Swapping side chains on a nanobody against a Photobacterium HPt domain-containing protein

The target is an HPt domain-containing protein from Photobacterium, with this sequence: MINYAAFSESMDNDEDMMSMIVELYSAEHGDDVARIKELYANNDMETLFQTVHSLKGVLLTLCEEQATMQLEAIEVLCKNGNKPAAPMIDQVLVEIEKVNQQVTTLPIAN

The starting nanobody, numbered sequentially along its chain, is: EVQLVESGGGVVQPGGSLRLSCAASGFTFSKSPMSWVRQAPGKGPEWVSYISSSGGRTRYADSVKGRFTISRDNSKNTLYLQMNSLRPEDTALYYCAKPTLGEGFIGFNLSSQGTLVTVSS

Modelled complex:
């Protein structure tokens, strides 16, 4: 889940900038749950690494606290050519879905 | 591939008006915020204005506030900039820009041609 207070503080409470970042997240990463599922099912660990790395970077900008730690663990495995266990993927997808739901309800949403 | 095509620039006297247009393709326009950026001769890029994906939020640089109006038509994939009370210092190449998220940063791609606005007596 996004720590909204930390996100707001990091942006000097600039609601227009925060709104733009949240909109870009939805536009660029709103389909990442489906994308990660497909990449994992197809055993495409290189593209999964790139997807996870990009998503982690954006979630760090949003001051997200749960999915970022799980993405880090997945990222390290993928970078080393190892396949993450299915429960590990399932768990991070739950956290990403929480973020995707949260962004629709933020005070600066749309 | 993201493509942005600006139009509507020209030569105008101080105090005049121009309306710029930007045709967008290669992404879901209605789900993306948009910006105008300008570059005067011999200077770096200057952010001008921003509009949210729905059009409900707008922001302007202090130098243009009250004179410029950003708008969008999501049904036509088109971004607009209405420029009123133009001044010689508004002379620049104007670009529409789709902001993107990098690793913790917002970026703008200014690889399009832009549209030239010249404000001159």
């Amino acid at each position: 889940m996004i720590n909204y207070a930390a996100f707001s503080e990091s942006m000097d409470n600039d609601e227009d900038m925060m709104s733009m970042i949240v909109e870009l997240y939805s536009a660029e990463h709103g389909d990442d749950v489906a994308r990660i599922k497909e990449l994992y099912a197809n055993n495409d660990m290189e593209t999964l690494f790139q997807t996870v790395h990009s998503l982690k970077g954006v979630l760090l900008t949003l001051c997200e606290e749960q999915a970022t730690m799980q993405l880090e663990a997945i990222e390290v495995l993928c970078k080393n050519g190892n396949k993450p266990a299915a429960p590990m993927i399932d768990q991070v997808l739950v956290e990403i879905e929480k973020v995707n739901q949260q962004v629709t309800t933020l005070p600066i949403a749309n | 591939e993201v493509q942005l095509v600006e139009s509507g620039g020209g030569v105008v006297q101080p105090g005049g008006s121009l309306r710029l247009s930007c045709a967008a393709s290669g992404f879901t326009f209605s789900k993306s915020p948009m910006s105008w950026v300008r570059q005067a001769p011999g200077k770096g890029p200057e952010w001008v204005s921003y509009i949210s994906s729905s059009g409900g939020r707008t922001r302007y640089a202090d130098s243009v506030k009250g004179r410029f109006t950003i708008s969008r038509d999501n049904s036509k994939n088109t971004l607009y900039l209405q420029m009123n009370s133009l001044r010689p210092e508004d002379t620049a190449l104007y670009y529409c820009a789709k902001p993107t998220l990098g690793e913790g940063f917002i970026g703008f791609n200014l690889s399009s041609q832009g549209t030239l606005v010249t404000v001159s007596s």

All structures and binding effects described here are computed predictions, not experimental measurements.

Does Y50F + R59Y improve recognition of the target? Yes, predicted recognition improves greatly, and this becomes the best design so far. Binder Y50 meets only target M20, whereas F50 also reaches E23 and L24. Position 59 trades a salt bridge to target D14 for contact with D16, S19 and M20. The nanobody shifts, bringing its W47 against target M20 and breaking its S53 hydrogen bonds to target E23. Better burial of the methionine may explain the gain, though neither swap can be credited alone.

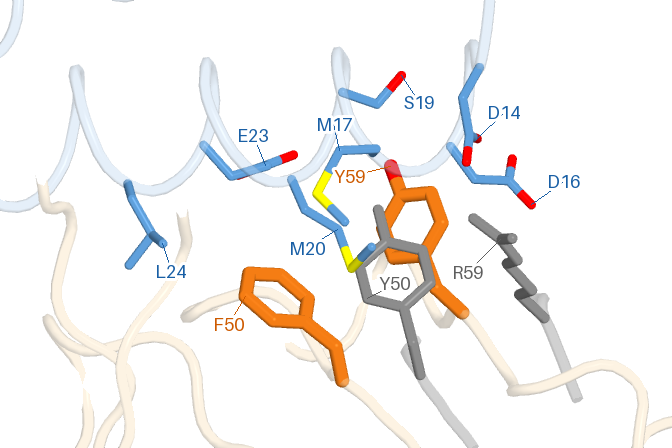
Y50F + R59Y near target D14, D16, S19, M20, E23 and L24, with old side chains gray, new ones orange and target residues blue. In every panel, a dashed line is a polar contact in that particular model; the text follows the consensus of the predictions, so the two can differ.

Is binding preserved, improved or reduced after Y59K + L101H + E103Y? Sharply reduced, according to the prediction. The nanobody has no reliable placement, so its new contacts are unknown. The old L101 nestles among target I21, L24, Y25 and V58, a greasy patch that probably suits polar histidine poorly, but the other swaps may hurt too.

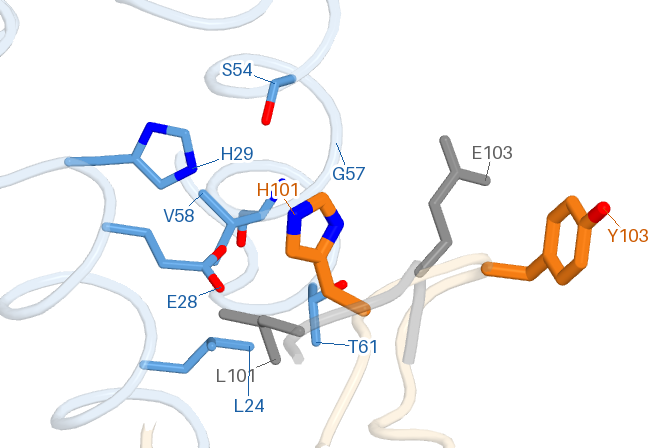
L101H + E103Y beside target L24, E28, G57 and V58.

Good or bad for binding: K31N + F50M + T100L? Very bad, as modelled. Binder positions 31 and 100 only graze the target before and after. M50 keeps contact with target M20 and L24 but loses E23, suggesting that a flexible chain fills this space less well than a flat ring.

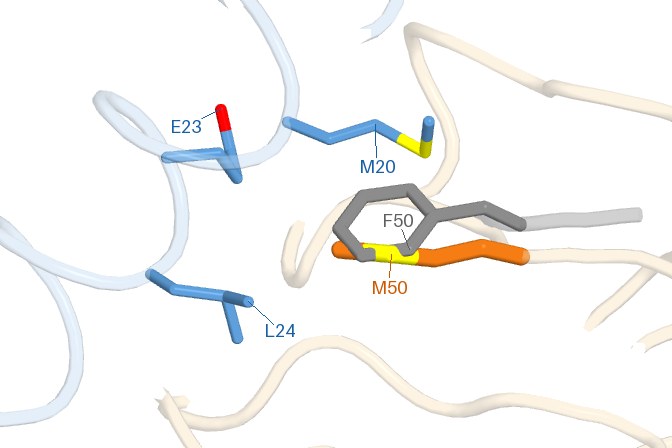
F50M with target M20, E23 and L24.

Should you prioritize P99T + E103D + G104D when choosing binders to make? No, predicted binding falls. Binder T99 meets target L24 as the proline does, but neither aspartate finds a lasting partner. Position 103 leaves target G57, and position 104 loses its backbone hydrogen bond to target T61. Two acids close together may suit this loop poorly.

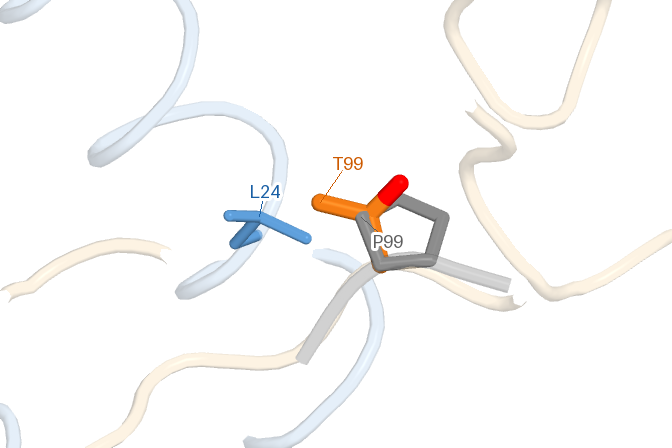
P99T next to target L24.

Does P33Y give better recognition? No, modelled recognition is far worse. The compact binder proline rests against target L24 and A27, and with tyrosine in its place no convincing complex emerges. There is probably too little room against the target helix for so large a ring.

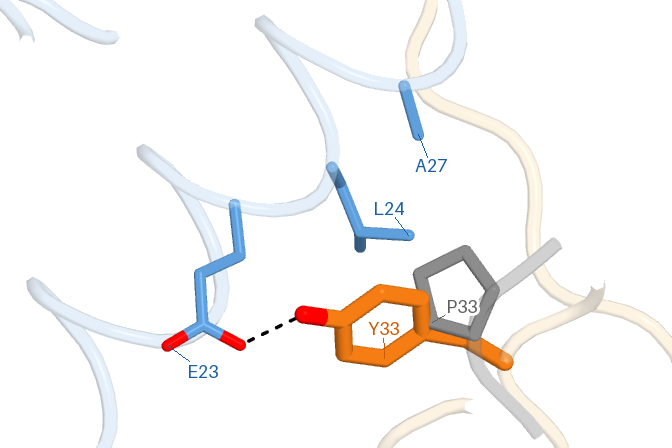
P33Y facing target E23, L24 and A27.

What happens to binding with R57P + G104V + I106V? It is predicted to weaken. Binder P57 gives up arginine's salt bridge to target E23 and its hydrogen bond to the backbone of target I108. V104 exchanges a hydrogen bond to target T61 for contact with L24. The shorter V106 loses isoleucine's hold on target M17, M20, I21 and L24. Any of these losses could contribute.

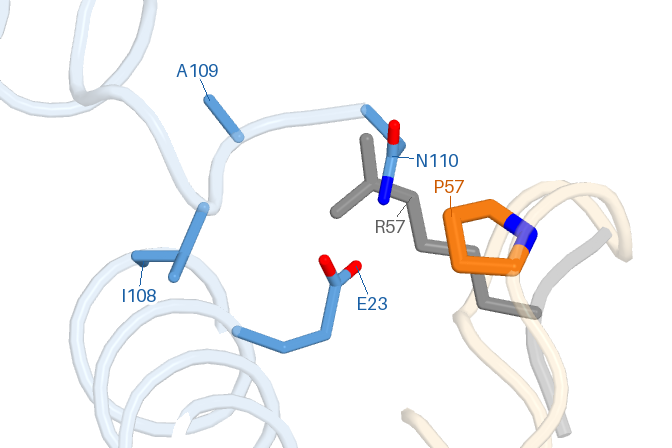
R57P with target E23, I108, A109 and N110.

Is Y59W good or bad for binding? Good, the prediction says, and it joins the best design so far. Tryptophan keeps tyrosine's contacts with target D16, S19 and M20, extends to E23 and forms a hydrogen bond to S19. Binder S52 also meets target E23. The broader ring, with its hydrogen-donating nitrogen, seems well matched to this partly polar, partly greasy surface.

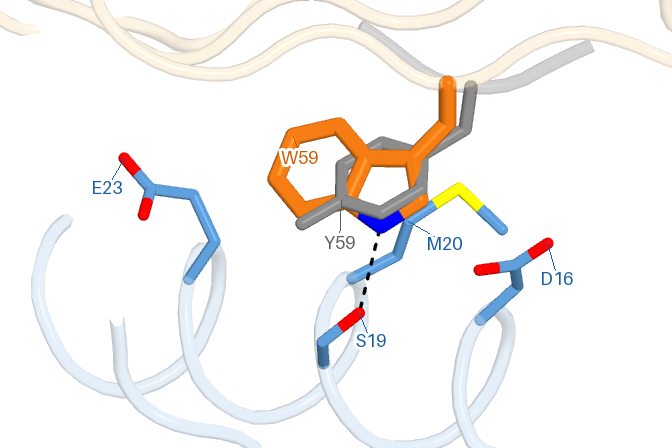
Y59W beside target D16, S19, M20 and E23.

Does F50Y deserve priority? No, restoring the original tyrosine makes predicted binding fall steeply. It gains a hydrogen bond to the backbone of target M20 but loses phenylalanine's contacts with E23 and L24. Binder L101 also loses target Y25 and its backbone hydrogen bond to target E28. The only chemical difference is a hydroxyl, and accommodating it apparently costs more than the new bond repays.

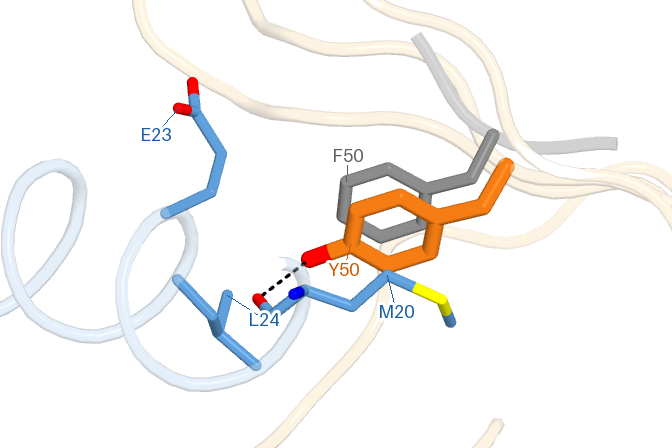
F50Y with target M20, E23 and L24.

Does S32Y + S53A + I106L improve recognition? No, computed recognition worsens. Binder Y32 gains contact with target E28, and position 53 stays marginal. L106 keeps target M17, M20 and I21 but misses L24, which binder F50 also loses. Leucine's different branching may fit less well, though this design does not isolate it.

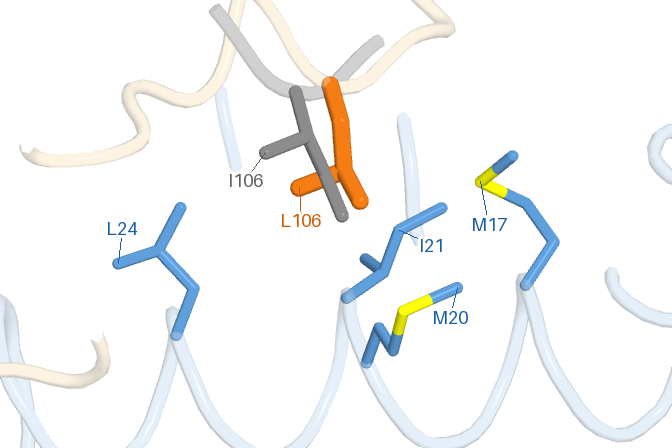
I106L among target M17, M20, I21 and L24.

Is binding preserved, improved or reduced following T100S? It is predicted to be roughly preserved, and the best design so far stays as it is. Both threonine and serine merely brush target L24 and E28, so the missing methyl group appears to matter little.

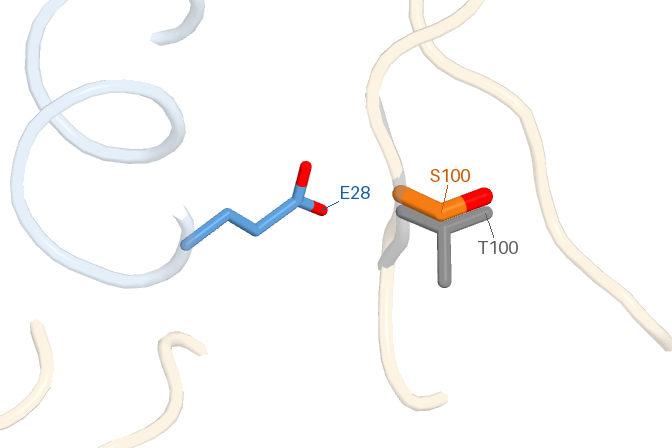
T100S near target E28.

Good or bad for binding: T100S + L101I + F105P? Neither, as modelled, so these swaps are not carried forward. Binder S100 remains peripheral. I101 keeps target I21, L24 and V58 and adds T61, but loses Y25 and the hydrogen bond to E28. P105 reaches target M11 and M17, whereas phenylalanine has no lasting contact, and binder G104 loses its bond to target T61. The gains and losses may cancel.

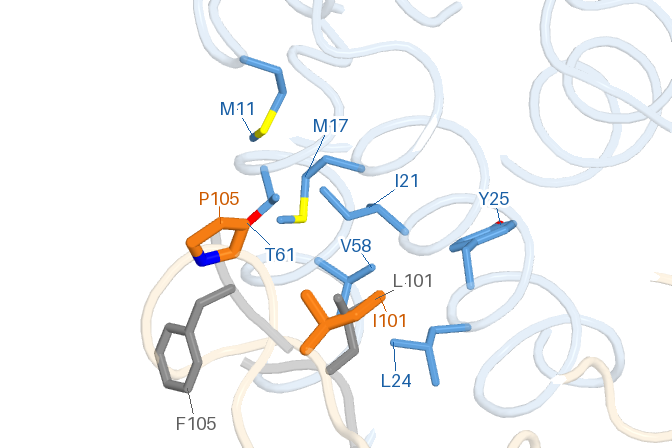
L101I + F105P with target M11, M17, I21, L24, Y25, V58 and T61.

Should S52Y + R57Q + P99Y be high on the list to make? No, expected binding drops sharply, and no dependable bound arrangement is found. Beforehand, binder S52 touches target E23, R57 bonds to the backbone of target I108, and P99 lies against target L24. Crowding by the tyrosines is a plausible cause, but there are no new contacts to check it against.

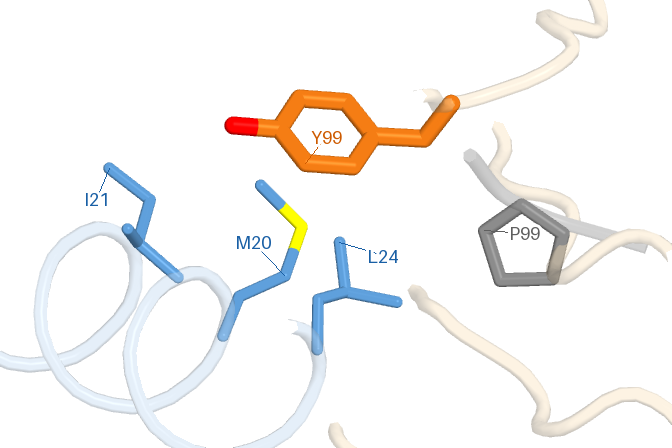
P99Y beside target M20, I21 and L24.

Does R57Y help the nanobody recognize its target? No, predicted recognition declines. Tyrosine still touches target N110 but lacks arginine's hydrogen bond to the I108 backbone, and binder W59 loses its bond to target S19. Arginine's long reach and hydrogen-donating tip seem to suit this end of the target better.

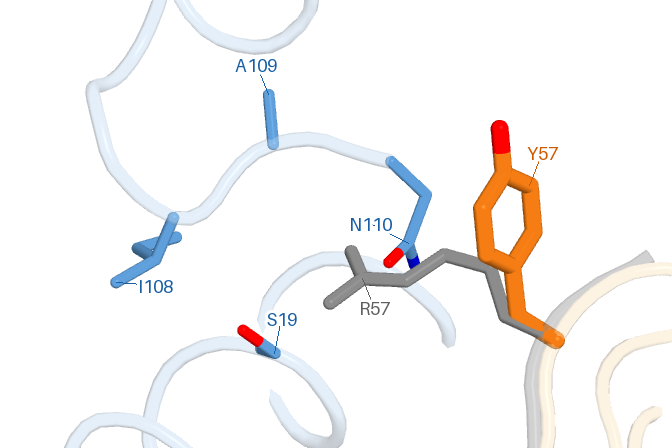
R57Y with target S19, I108, A109 and N110.

How does binding fare with S32Y + T100S + F105P? It is predicted to improve, making this the best design so far. Binder Y32 rests against target A27, where serine has no steady partner, while S100 and P105 only skim the target. Binder R57 regains its salt bridge to target E23, and binder K31 forms one with target D31, although it also approaches the like-charged target R35. These gains apparently outweigh binder S52 and G104 losing their contacts. Each swap has already appeared in a design that brings no improvement, so the benefit seems to depend on the combination.

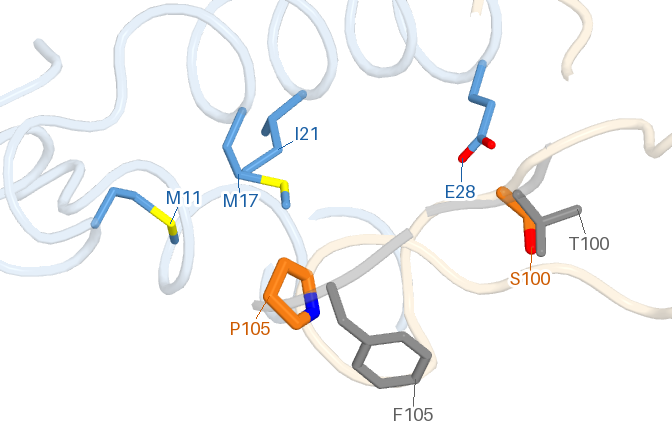
T100S + F105P near target M11, M17, I21 and E28.

Is W59R + I106L good or bad for binding? Very bad, in the prediction. Binder R59 makes a salt bridge to target D14 and still touches D16, but surrenders tryptophan's contacts with S19, M20 and E23. L106 retains only target M17. The nanobody shifts, and its K31 salt bridge breaks. A new charge pair seems a poor substitute for so much close packing.

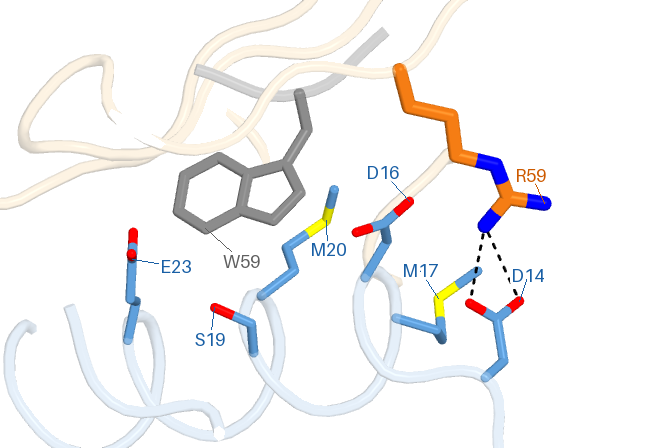
W59R beside target D14, D16, S19, M20 and E23.

Is F50N + S100K worth prioritizing? No, modelled binding falls a long way. Binder N50 hydrogen bonds to target D16 and keeps M20 but loses E23 and L24, while position 100 remains at the fringe. The binder's K31 salt bridge disappears as well. As with methionine and tyrosine at position 50, the result suggests that phenylalanine's nonpolar ring is hard to replace.

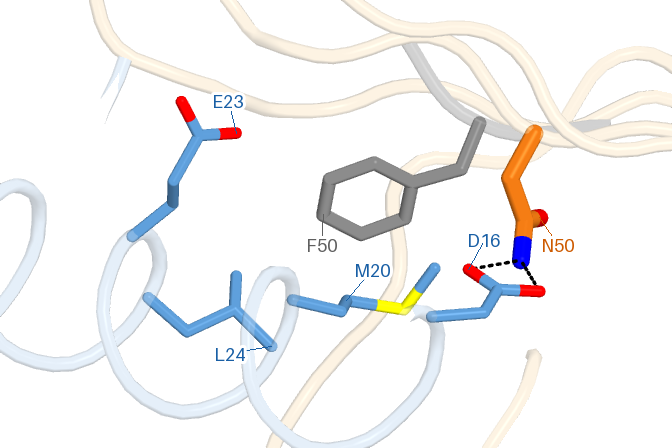
F50N with target D16, M20, E23 and L24.

The best design overall carries S32Y + Y50F + R59W + T100S + F105P. It has a confidently modelled interface and is predicted to bind far better than the starting nanobody.

Its sequence is: EVQLVESGGGVVQPGGSLRLSCAASGFTFSKYPMSWVRQAPGKGPEWVSFISSSGGRTWYADSVKGRFTISRDNSKNTLYLQMNSLRPEDTALYYCAKPSLGEGPIGFNLSSQGTLVTVSS

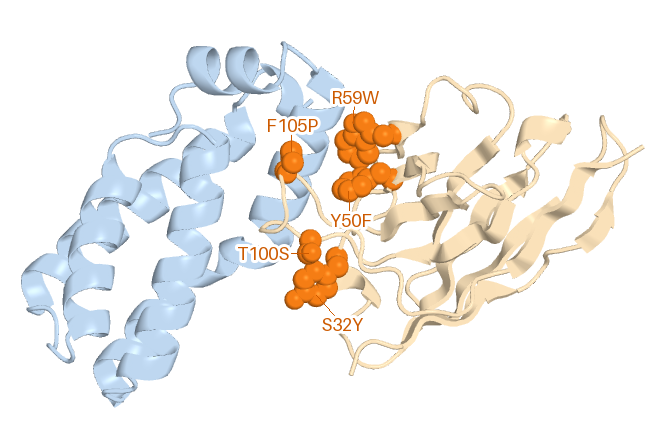
The whole final complex, with the target pale blue, the binder pale orange and side chains that differ from the start shown as orange spheres.

For this target, the predictions favor a binder that closely covers the hydrophobic helical surface formed by target M17, M20, I21 and L24. The clearest preferences, each backed by a single swap, are phenylalanine at binder position 50 and tryptophan at 59, which also hydrogen bonds to target S19. Binder W47, the compact P33 and P99, a branched hydrophobic residue at 101 and isoleucine at 106 complete the cover.

Around that core, the predictions favor arginine at binder position 57, reaching target E23 and the I108 backbone. They also favor Y32, S100 and P105 as a set, with which binder K31 pairs with target D31. They argue against bulky rings at binder positions 33 and probably 99, and against a hydroxyl on the ring at 50. Less certainly, because these swaps come in groups, they disfavor a small polar or flexible residue at 50, a positive charge at 59, histidine at 101, aspartates at 103 and 104, and valine or leucine at 106. In these models, an extra hydrogen bond or salt bridge does not make up for loosening the fit around target M20 and L24.